Engineer: A phenylalanine sits on a strand of our target, the ribonuclease P protein component from Verrucomicrobiota, beside a helix rich in arginine. We start from a 92-residue minibinder.

Target: MRLTRKRRMRQWGEFQIVRNGGKSAAGKYLVLGKLEGEMALDRRFGLITSKKAGKAVTRNLLRRRFREIIRKHGDNLHQNVMLVTIARWRASQATFQQLEADWIKTAKRLKIWHEQPIDPS

Starting binder: QDEEEDDDDRFLDIDIEDVDEEEYAPEIAEAIKEIMKHALKTSGLSPDQKEEMVPSMAGFLVSLLLPVGDFDEKDEEAVRRLVKEEVKELLQ

Folding the sequences together gives this model.
């Protein structure tokens, strides 16, 4: 039996995004995924938003808020980590403070948070 | 520019189409692969170092897509093997 590219992608679509205390964790408004290692000279960040979150202006605001959260708190993360933030659609309904608290709480659950900031140099 | 906006190589923002993050893992998986590709491209790692990252990158992608407690180690290994081929294409 031959598996086509489309059939393989459908199988992936049947999996849920999972939180297990390993490499990913879900908050109320977002999902964080981490990759630790010698991948980069400093921390790396990905941000995924969906058109389900609202119109372009709303999504642009959401992206700017997450970038600000990451710039503000990124030095509290382990060095040499790639962190992907996947915004849930309802993130557009949250205040900045709600997003920030959820991001920090979720990063702590991934065990990549230091209470004392870590300068990568 | 006058950038109040980010052009930092450490960040990559991806806005995916009409996809619920709970329904359409393929588009989310593609977005994550683009983020990994960007990080590799801007990392300064040698080709050999990038090749050494393939298992970790595959595990990362798998960890975001697999449900908790529904799979034993054998099933996880099978999915990891499929994902590894996808990740190796990021090095081309």
């Amino acid at each position: 039996m031959r598996l086509t590219r489309k059939r393989r992608m459908r199988q992936w679509g049947e999996f849920q995004i999972v939180r297990n205390g390993g490499k990913s964790a879900a908050g109320k408004y977002l999902v964080l995924g981490k990759l630790e290692g010698e991948m980069a000279l400093d921390r790396r960040f990905g941000l995924i938003t969906s058109k389900k979150a609202g119109k372009a202006v709303t999504r642009n605001l959401l992206r700017r808020r997450f970038r600000e959260i990451i710039r503000k708190h990124g030095d509290n993360l382990h060095q040499n980590v790639m962190l992907v933030t996947i915004a849930r659609w309802r993130a557009s309904q949250a205040t900045f403070q709600q997003l920030e608290a959820d991001w920090i709480k979720t990063a702590k659950r991934l065990k990549i948070w230091h209470e004392q900031p870590i300068d990568p140099s | 520019q006058d950038e109040e906006e980010d052009d930092d190589d450490r960040f990559l923002d991806i806005d995916i189409e009409d996809v619920d993050e709970e329904e359409y893992a393929p588009e989310i998986a593609e977005a994550i692969k683009e983020i990994m590709k960007h990080a590799l491209k801007t990392s300064g790692l040698s080709p050999d170092q990038k090749e050494e990252m393939v298992p970790s990158m595959a595990g990362f992608l798998v960890s975001l897509l697999l449900p908790v407690g529904d799979f034993d180690e054998k099933d996880e290994e099978a999915v990891r093997r499929l994902v590894k081929e996808e990740v190796k294409e990021l090095l081309q």

Analyst: That is target F45, on the strand that pairs with binder residues 10 to 16. All structures and outcomes here are computed predictions, not measurements.

Engineer: The first step is D6W, D20Y and I35L. D6 forms salt bridges with target R67 and R71, D20 grazes K52, and I35 packs against G46, I48 and V84.

Analyst: Predicted affinity is much lower, with no reliable pose. Tryptophan cannot replace those salt bridges, which may contribute.

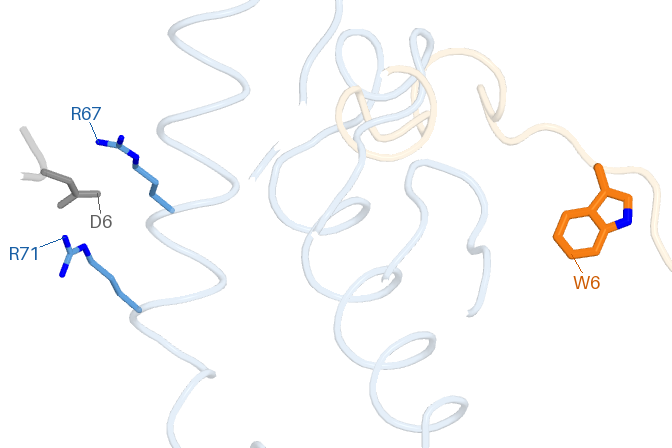
D6W overlaid on the earlier pose near target R67 and R71, with the old side chain gray, the new orange and target residues blue. Here and below, any dashes link polar atoms that lie close in one sampled model; the text counts only contacts that most of the models share.

Engineer: What about I16A, T42I, L66Y and P67I? I16 lies against target I48 and S50, T42 hydrogen-bonds to R44, and the others skim the target around Q16.

Analyst: Again predicted affinity is far lower and the placement uncertain. Alanine offers less packing and isoleucine lacks threonine's hydroxyl; either could matter.

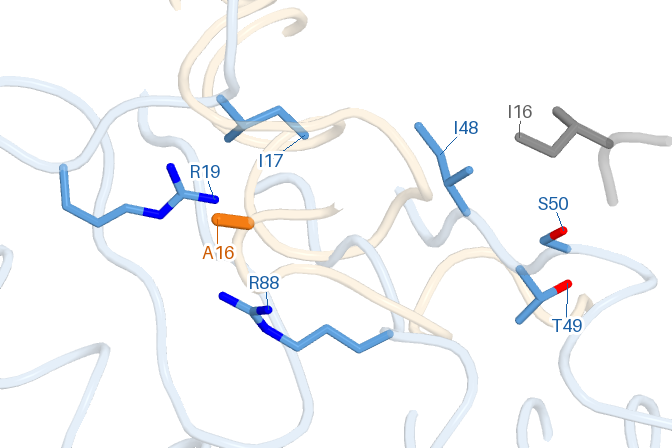
I16A overlaid on the earlier pose near target I48, T49 and S50.

Engineer: Next are F11M, I28L, A29V and F60N. F11 touches target F45, R67, I70 and R71, while F60 covers G33 to L35, M82 and V84. I28 barely reaches the target, and A29 has no steady contact.

Analyst: The variant has much lower predicted affinity and no trustworthy pose. Removing both aromatic rings is the likeliest cause.

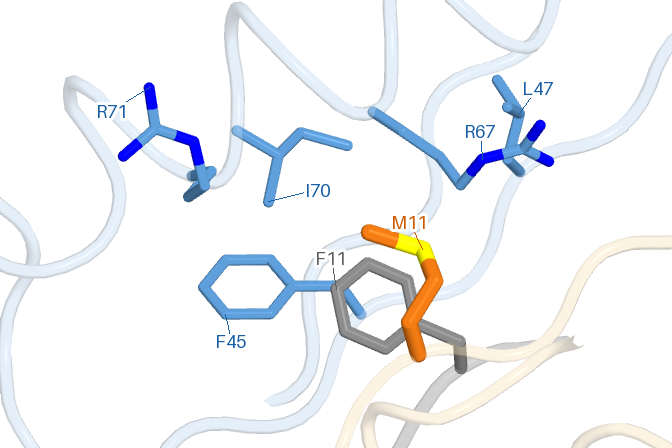
F11M with target F45, L47, R67, I70 and R71.

Engineer: And E5D, A39L and M57F? E5 has no steady partner, A39 meets target R44, and M57 brushes L35 and M39.

Analyst: Predicted affinity is lower, so the start remains the current lead. L39 adds target M82 and F57 packs on L35, but the binder shifts and its M36 loses M82, perhaps offsetting the gains.

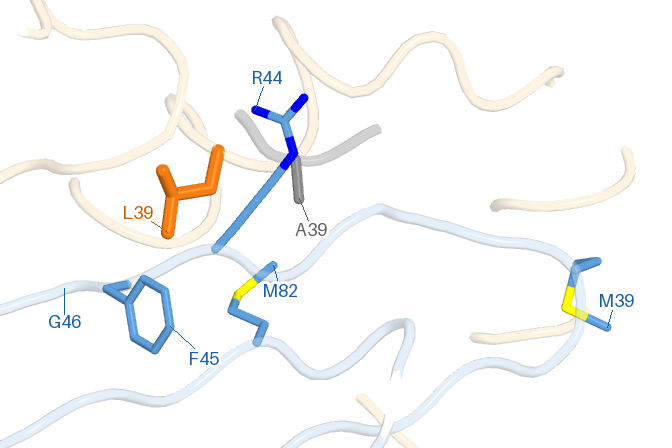
A39L with target M39, R44 and M82.

Engineer: Now D8W, I14V, V19I and I28V. I14 pairs its backbone with target L47 and T49, V19's backbone bonds to S50, and D8 and I28 make glancing contacts.

Analyst: This gives much lower predicted affinity. Without a dependable pose, contacts cannot tell us why.

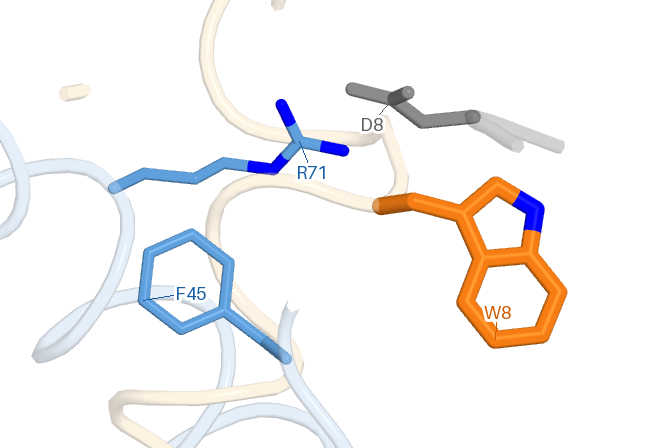
D8W overlaid on the earlier pose near target F45 and R71.

Engineer: Take D13T, H38F and G69F. D13 packs on target L47 and R63 and forms a salt bridge with R67. The others have no steady contact.

Analyst: Predicted affinity is much higher, and this becomes the current lead. In a shifted pose, T13 hydrogen-bonds to target R67, F38 lies against R44 and M82, and F69 reaches S50. The rings plausibly cover unused surface, though no substitution is isolated.

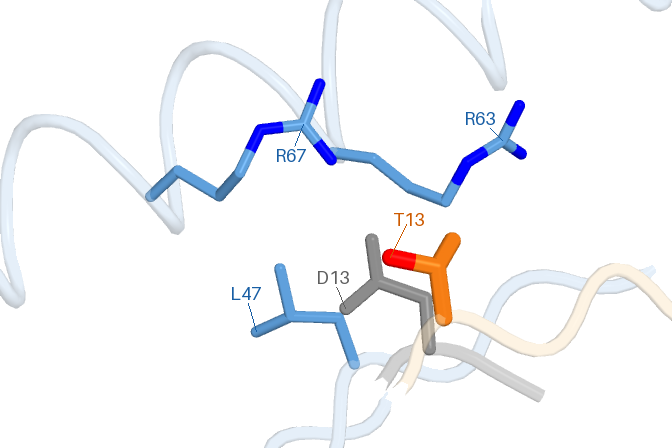
D13T with target L47, R63 and R67.

Engineer: On that design, consider A39L, S43V, L65F and V68T. A39 now touches target M82, S43 touches M39, L65 meets I48 and I86, and V68 meets I86.

Analyst: With higher predicted affinity, it takes over as the current lead, and all four carry forward. Those contacts persist, V43 adds target L41, and binder I14 and I16 settle against I48. Fuller nonpolar packing probably helps. A39L also appears in an unfavorable step, so its own contribution is unclear.

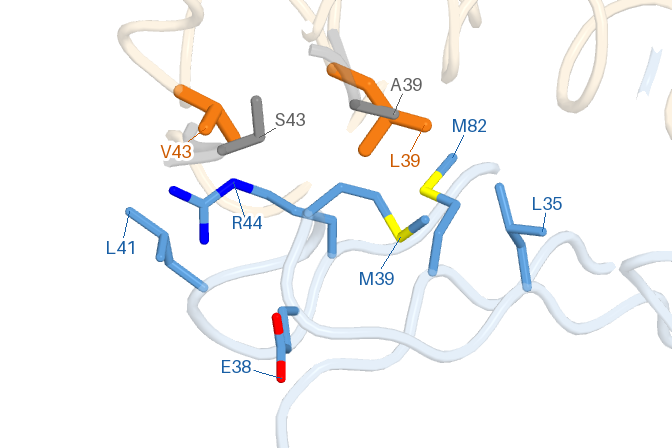
A39L and S43V with target M39, L41 and M82.

Engineer: What of F11H, L39F, E52R and F60Y? F11 nestles among target F45, L47, R67, I70 and R71. L39 touches M82, F60 spans G22, K23 and G33 to L35, and E52 is unengaged.

Analyst: Predicted affinity ends up far lower. The pose moves, F39 reaches more surface and Y60 hydrogen-bonds to the target backbone, but H11 retains only target F45. A smaller, more polar ring probably fills that pocket poorly.

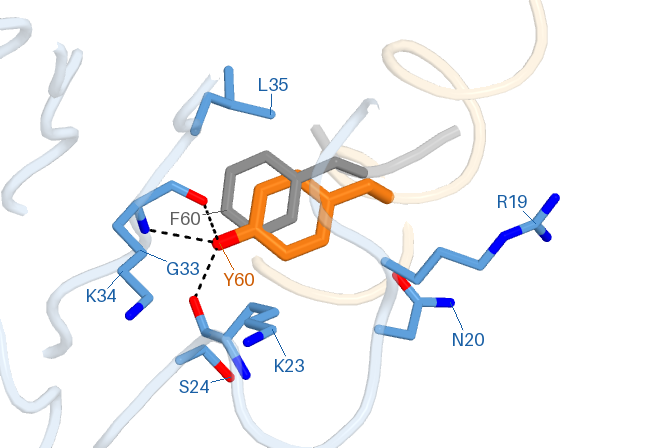
F60Y with target K23, G33, K34 and L35.

Engineer: Then R10Y, V19D and L64F. Binder R10 pairs with and packs on target F45, V19's backbone bonds to K51, and L64 rests on G33, V84 and I86.

Analyst: Much lower predicted affinity follows. D19 gains a salt bridge with target K51 and F64 spreads wider, but the binder shifts, Y10 keeps only its backbone bond, and T13 loses target R67. The added bulk may displace the strand.

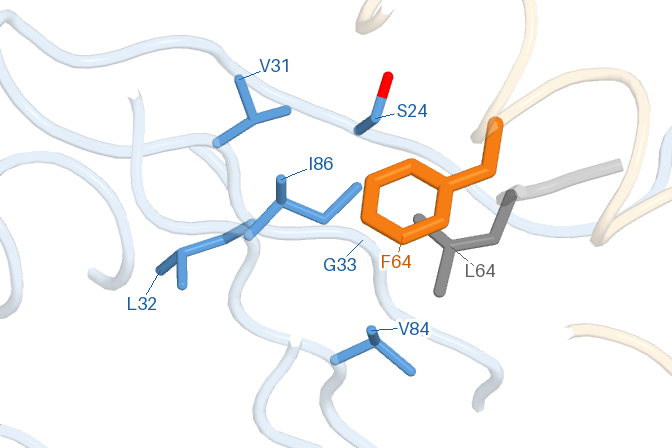
L64F with target S24, V31, G33, V84 and I86.

Engineer: How about Q1R, R10M and K84R? Only binder R10 has a steady partner, target F45.

Analyst: Predicted affinity is far lower, although M10 preserves that interaction and R84 reaches target W12. The contacts do not explain it.

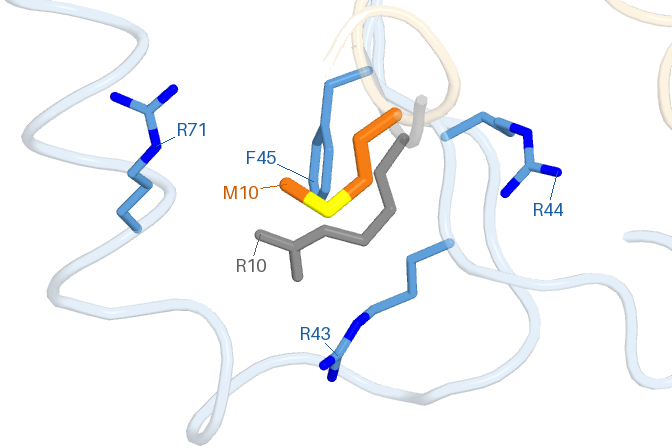
R10M with target R43, R44, F45 and R71.

Engineer: Next come D2E, E5A and D8L. D2 is unengaged, while E5 and D8 now form salt bridges with target R64 and R71.

Analyst: The result is much lower predicted affinity. Both bridges vanish and the pose shifts, suggesting that the acidic tail helps hold the binder against the basic helix.

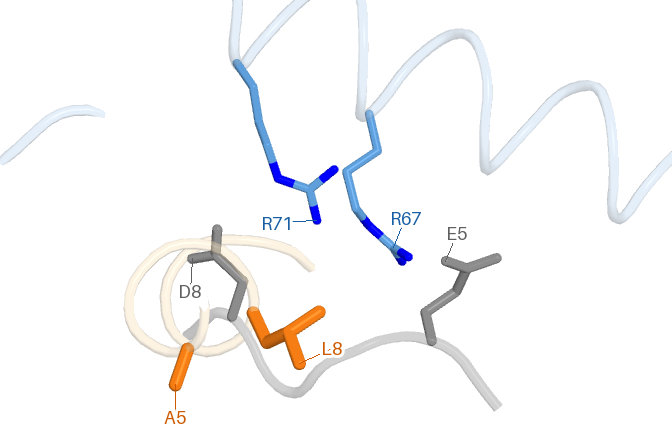
E5A and D8L near target R67 and R71, with the old binder overlaid on the new pose.

Engineer: Suppose F11Y, S56T, A58R and L64G. F11 fills the pocket beside target F45 and L64 covers G33, V84 and I86. S56 grazes target R10, and A58 has no partner.

Analyst: Predicted affinity is much lower, and no convincing pose emerges. Glycine removes packing and can destabilize a helix, so tyrosine need not be responsible.

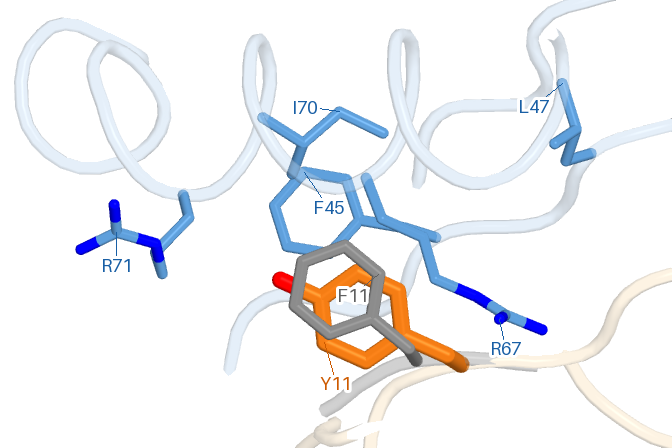
F11Y with target F45, L47, R67, I70 and R71.

Engineer: And D15L, F38Y, L39W and R80Q? D15 hydrogen-bonds to target T49 and forms salt bridges with R59 and R63. F38 touches R44 and M82, L39 touches M82, and R80 is free.

Analyst: These leave predicted affinity far lower. In the altered pose, W39 adds target V84, but Y38 barely reaches R44, and L15 packs on S50 and R59 without any polar bonds. Leaving the arginines without their acid is probably costly.

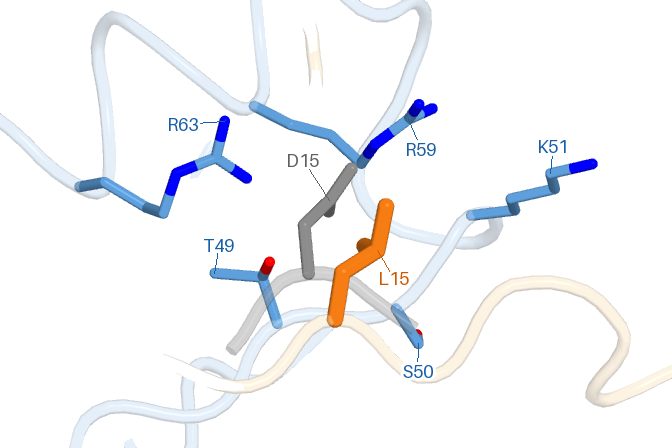
D15L with target T49, S50, R59 and R63.

Engineer: Now L12I, E52L and F69M. L12 pairs its backbone with target F45 and L47, E52 is free, and F69 lies across S50, K52 and I86.

Analyst: Predicted affinity comes out much lower. I12 maintains the pairing, but M69 touches only target S50, hinting that this surface suits a broad ring.

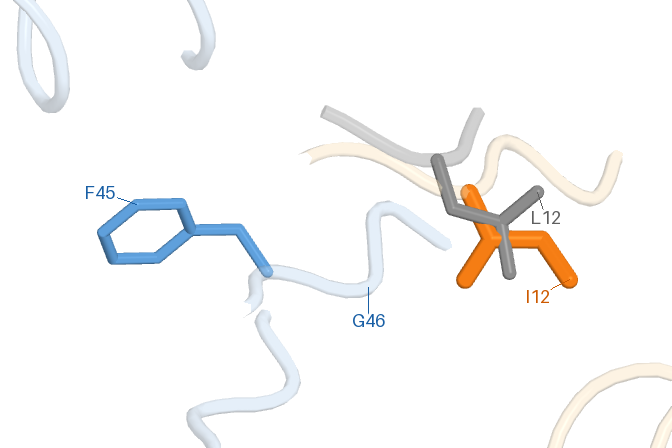
L12I with target F45 and G46.

Engineer: What about E34H, V62A and V87K? None steadily touches the target.

Analyst: Predicted affinity is lower. The new residues make no steady contact either, yet the pose shifts, parting T13 from target R67 and F38 from M82. Changes within the binder's helical core might be responsible.

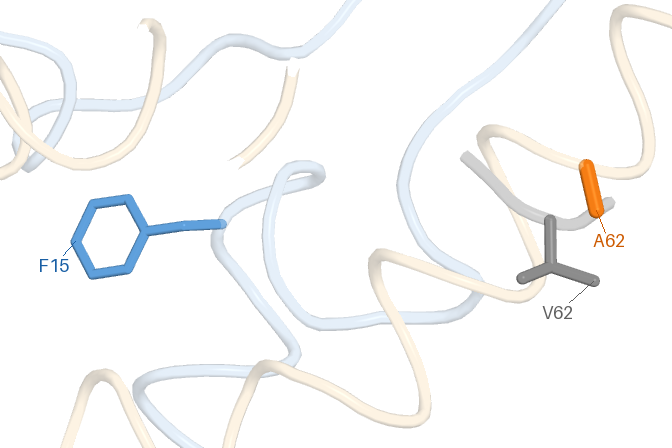
V62A with target F15.

Engineer: Consider R10Q, I16V and L39F. The old residues pack on target F45, on I48 and S50, and on M82, respectively.

Analyst: The combination has lower predicted affinity. Q10 adds a bond to target R43's backbone and F39 adds R44 and V84, but V16 loses I48 and F38 loses M82. Valine may be too short, and the neighboring rings may compete.

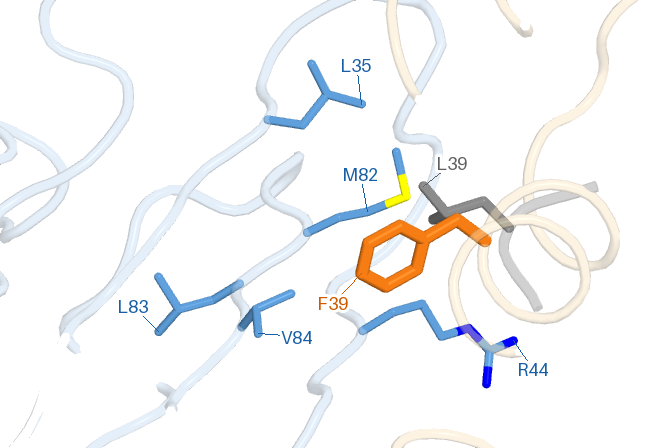
L39F with target R44, M82 and V84.

Engineer: Then F38Y, F60H and D70E. F38 meets target R44 and M82, F60 spans G22, K23 and G33 to L35, and D70 skims K52.

Analyst: Here predicted affinity is far lower. Y38 keeps its partners as the pose moves, whereas H60 touches only target G21 and L35. Histidine probably covers this patch less well.

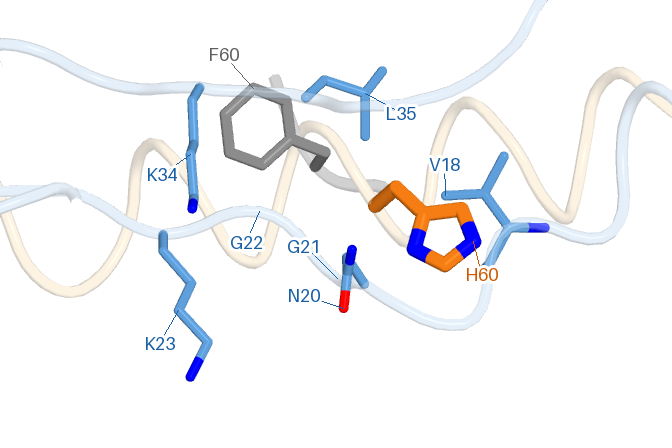
F60H with target G21, G22, K23 and L35.

Engineer: How do P55E, G59I, L61F and K84R fare? None has a steady target contact.

Analyst: They give much lower predicted affinity. I59 just grazes target N20 and K23, while the binder shifts and its strand loses packing on F45, I48 and R63. Extra bulk in the second helix may disturb the fit.

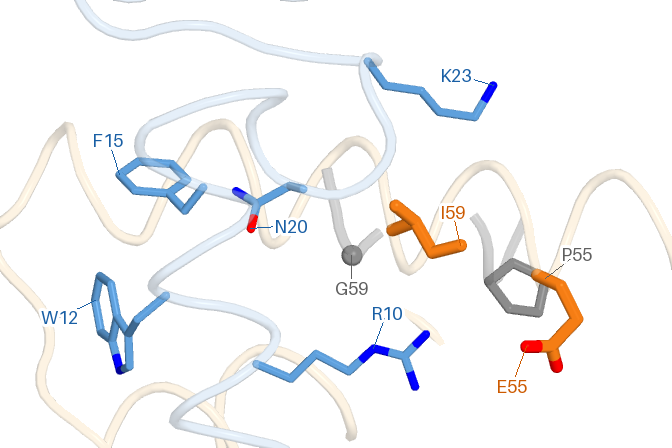
G59I and P55E with target R10, W12, N20 and K23.

Engineer: And L39A, E52A and K84G? L39 touches target M82, and the others have no steady partner.

Analyst: Predicted affinity is lower. A39 still reaches target M82, but I16 loses I48. Less packing or a glycine-weakened helix could explain it.

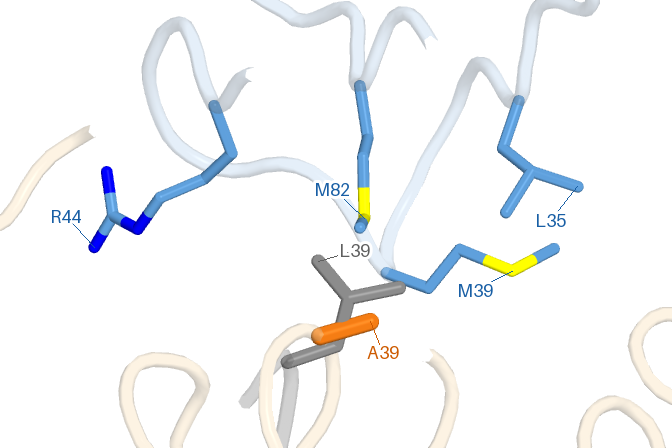
L39A with target L35, M39, R44 and M82.

Engineer: Which design is best overall?

Analyst: The current lead, carrying D13T, H38F, A39L, S43V, L65F, V68T and G69F. Its modelled interface is confident, and its predicted affinity is much higher than the start's.

Final binder: QDEEEDDDDRFLTIDIEDVDEEEYAPEIAEAIKEIMKFLLKTVGLSPDQKEEMVPSMAGFLVSLFLPTFDFDEKDEEAVRRLVKEEVKELLQ

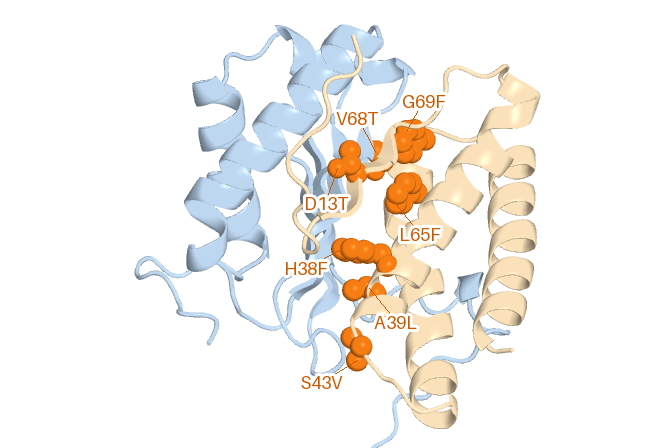
The final complex, with the target pale blue, the binder pale orange and side chains that differ from the start as orange spheres.

Engineer: What does this target want from a binder?

Analyst: With substitutions always grouped, single positions remain inferences. The predictions favor a strand paired along target F45 to T49, with phenylalanine at binder position 11 and isoleucines at 14 and 16 against target I48. They favor acids at 5, 8 and 15 facing target R64, R71, R59 and R63, while threonine at 13 can serve R67.

On the target's sheet, they favor binder phenylalanines at 38, 60, 65 and 69, supported by leucines at 39 and 64 and valine at 43. They disfavor removing those acids, replacing the rings at 11 and 60 with smaller or more polar groups, and crowding position 39 with an aromatic. Even helix positions away from the interface deserve caution, since changes there can accompany a shifted pose and lower predicted affinity.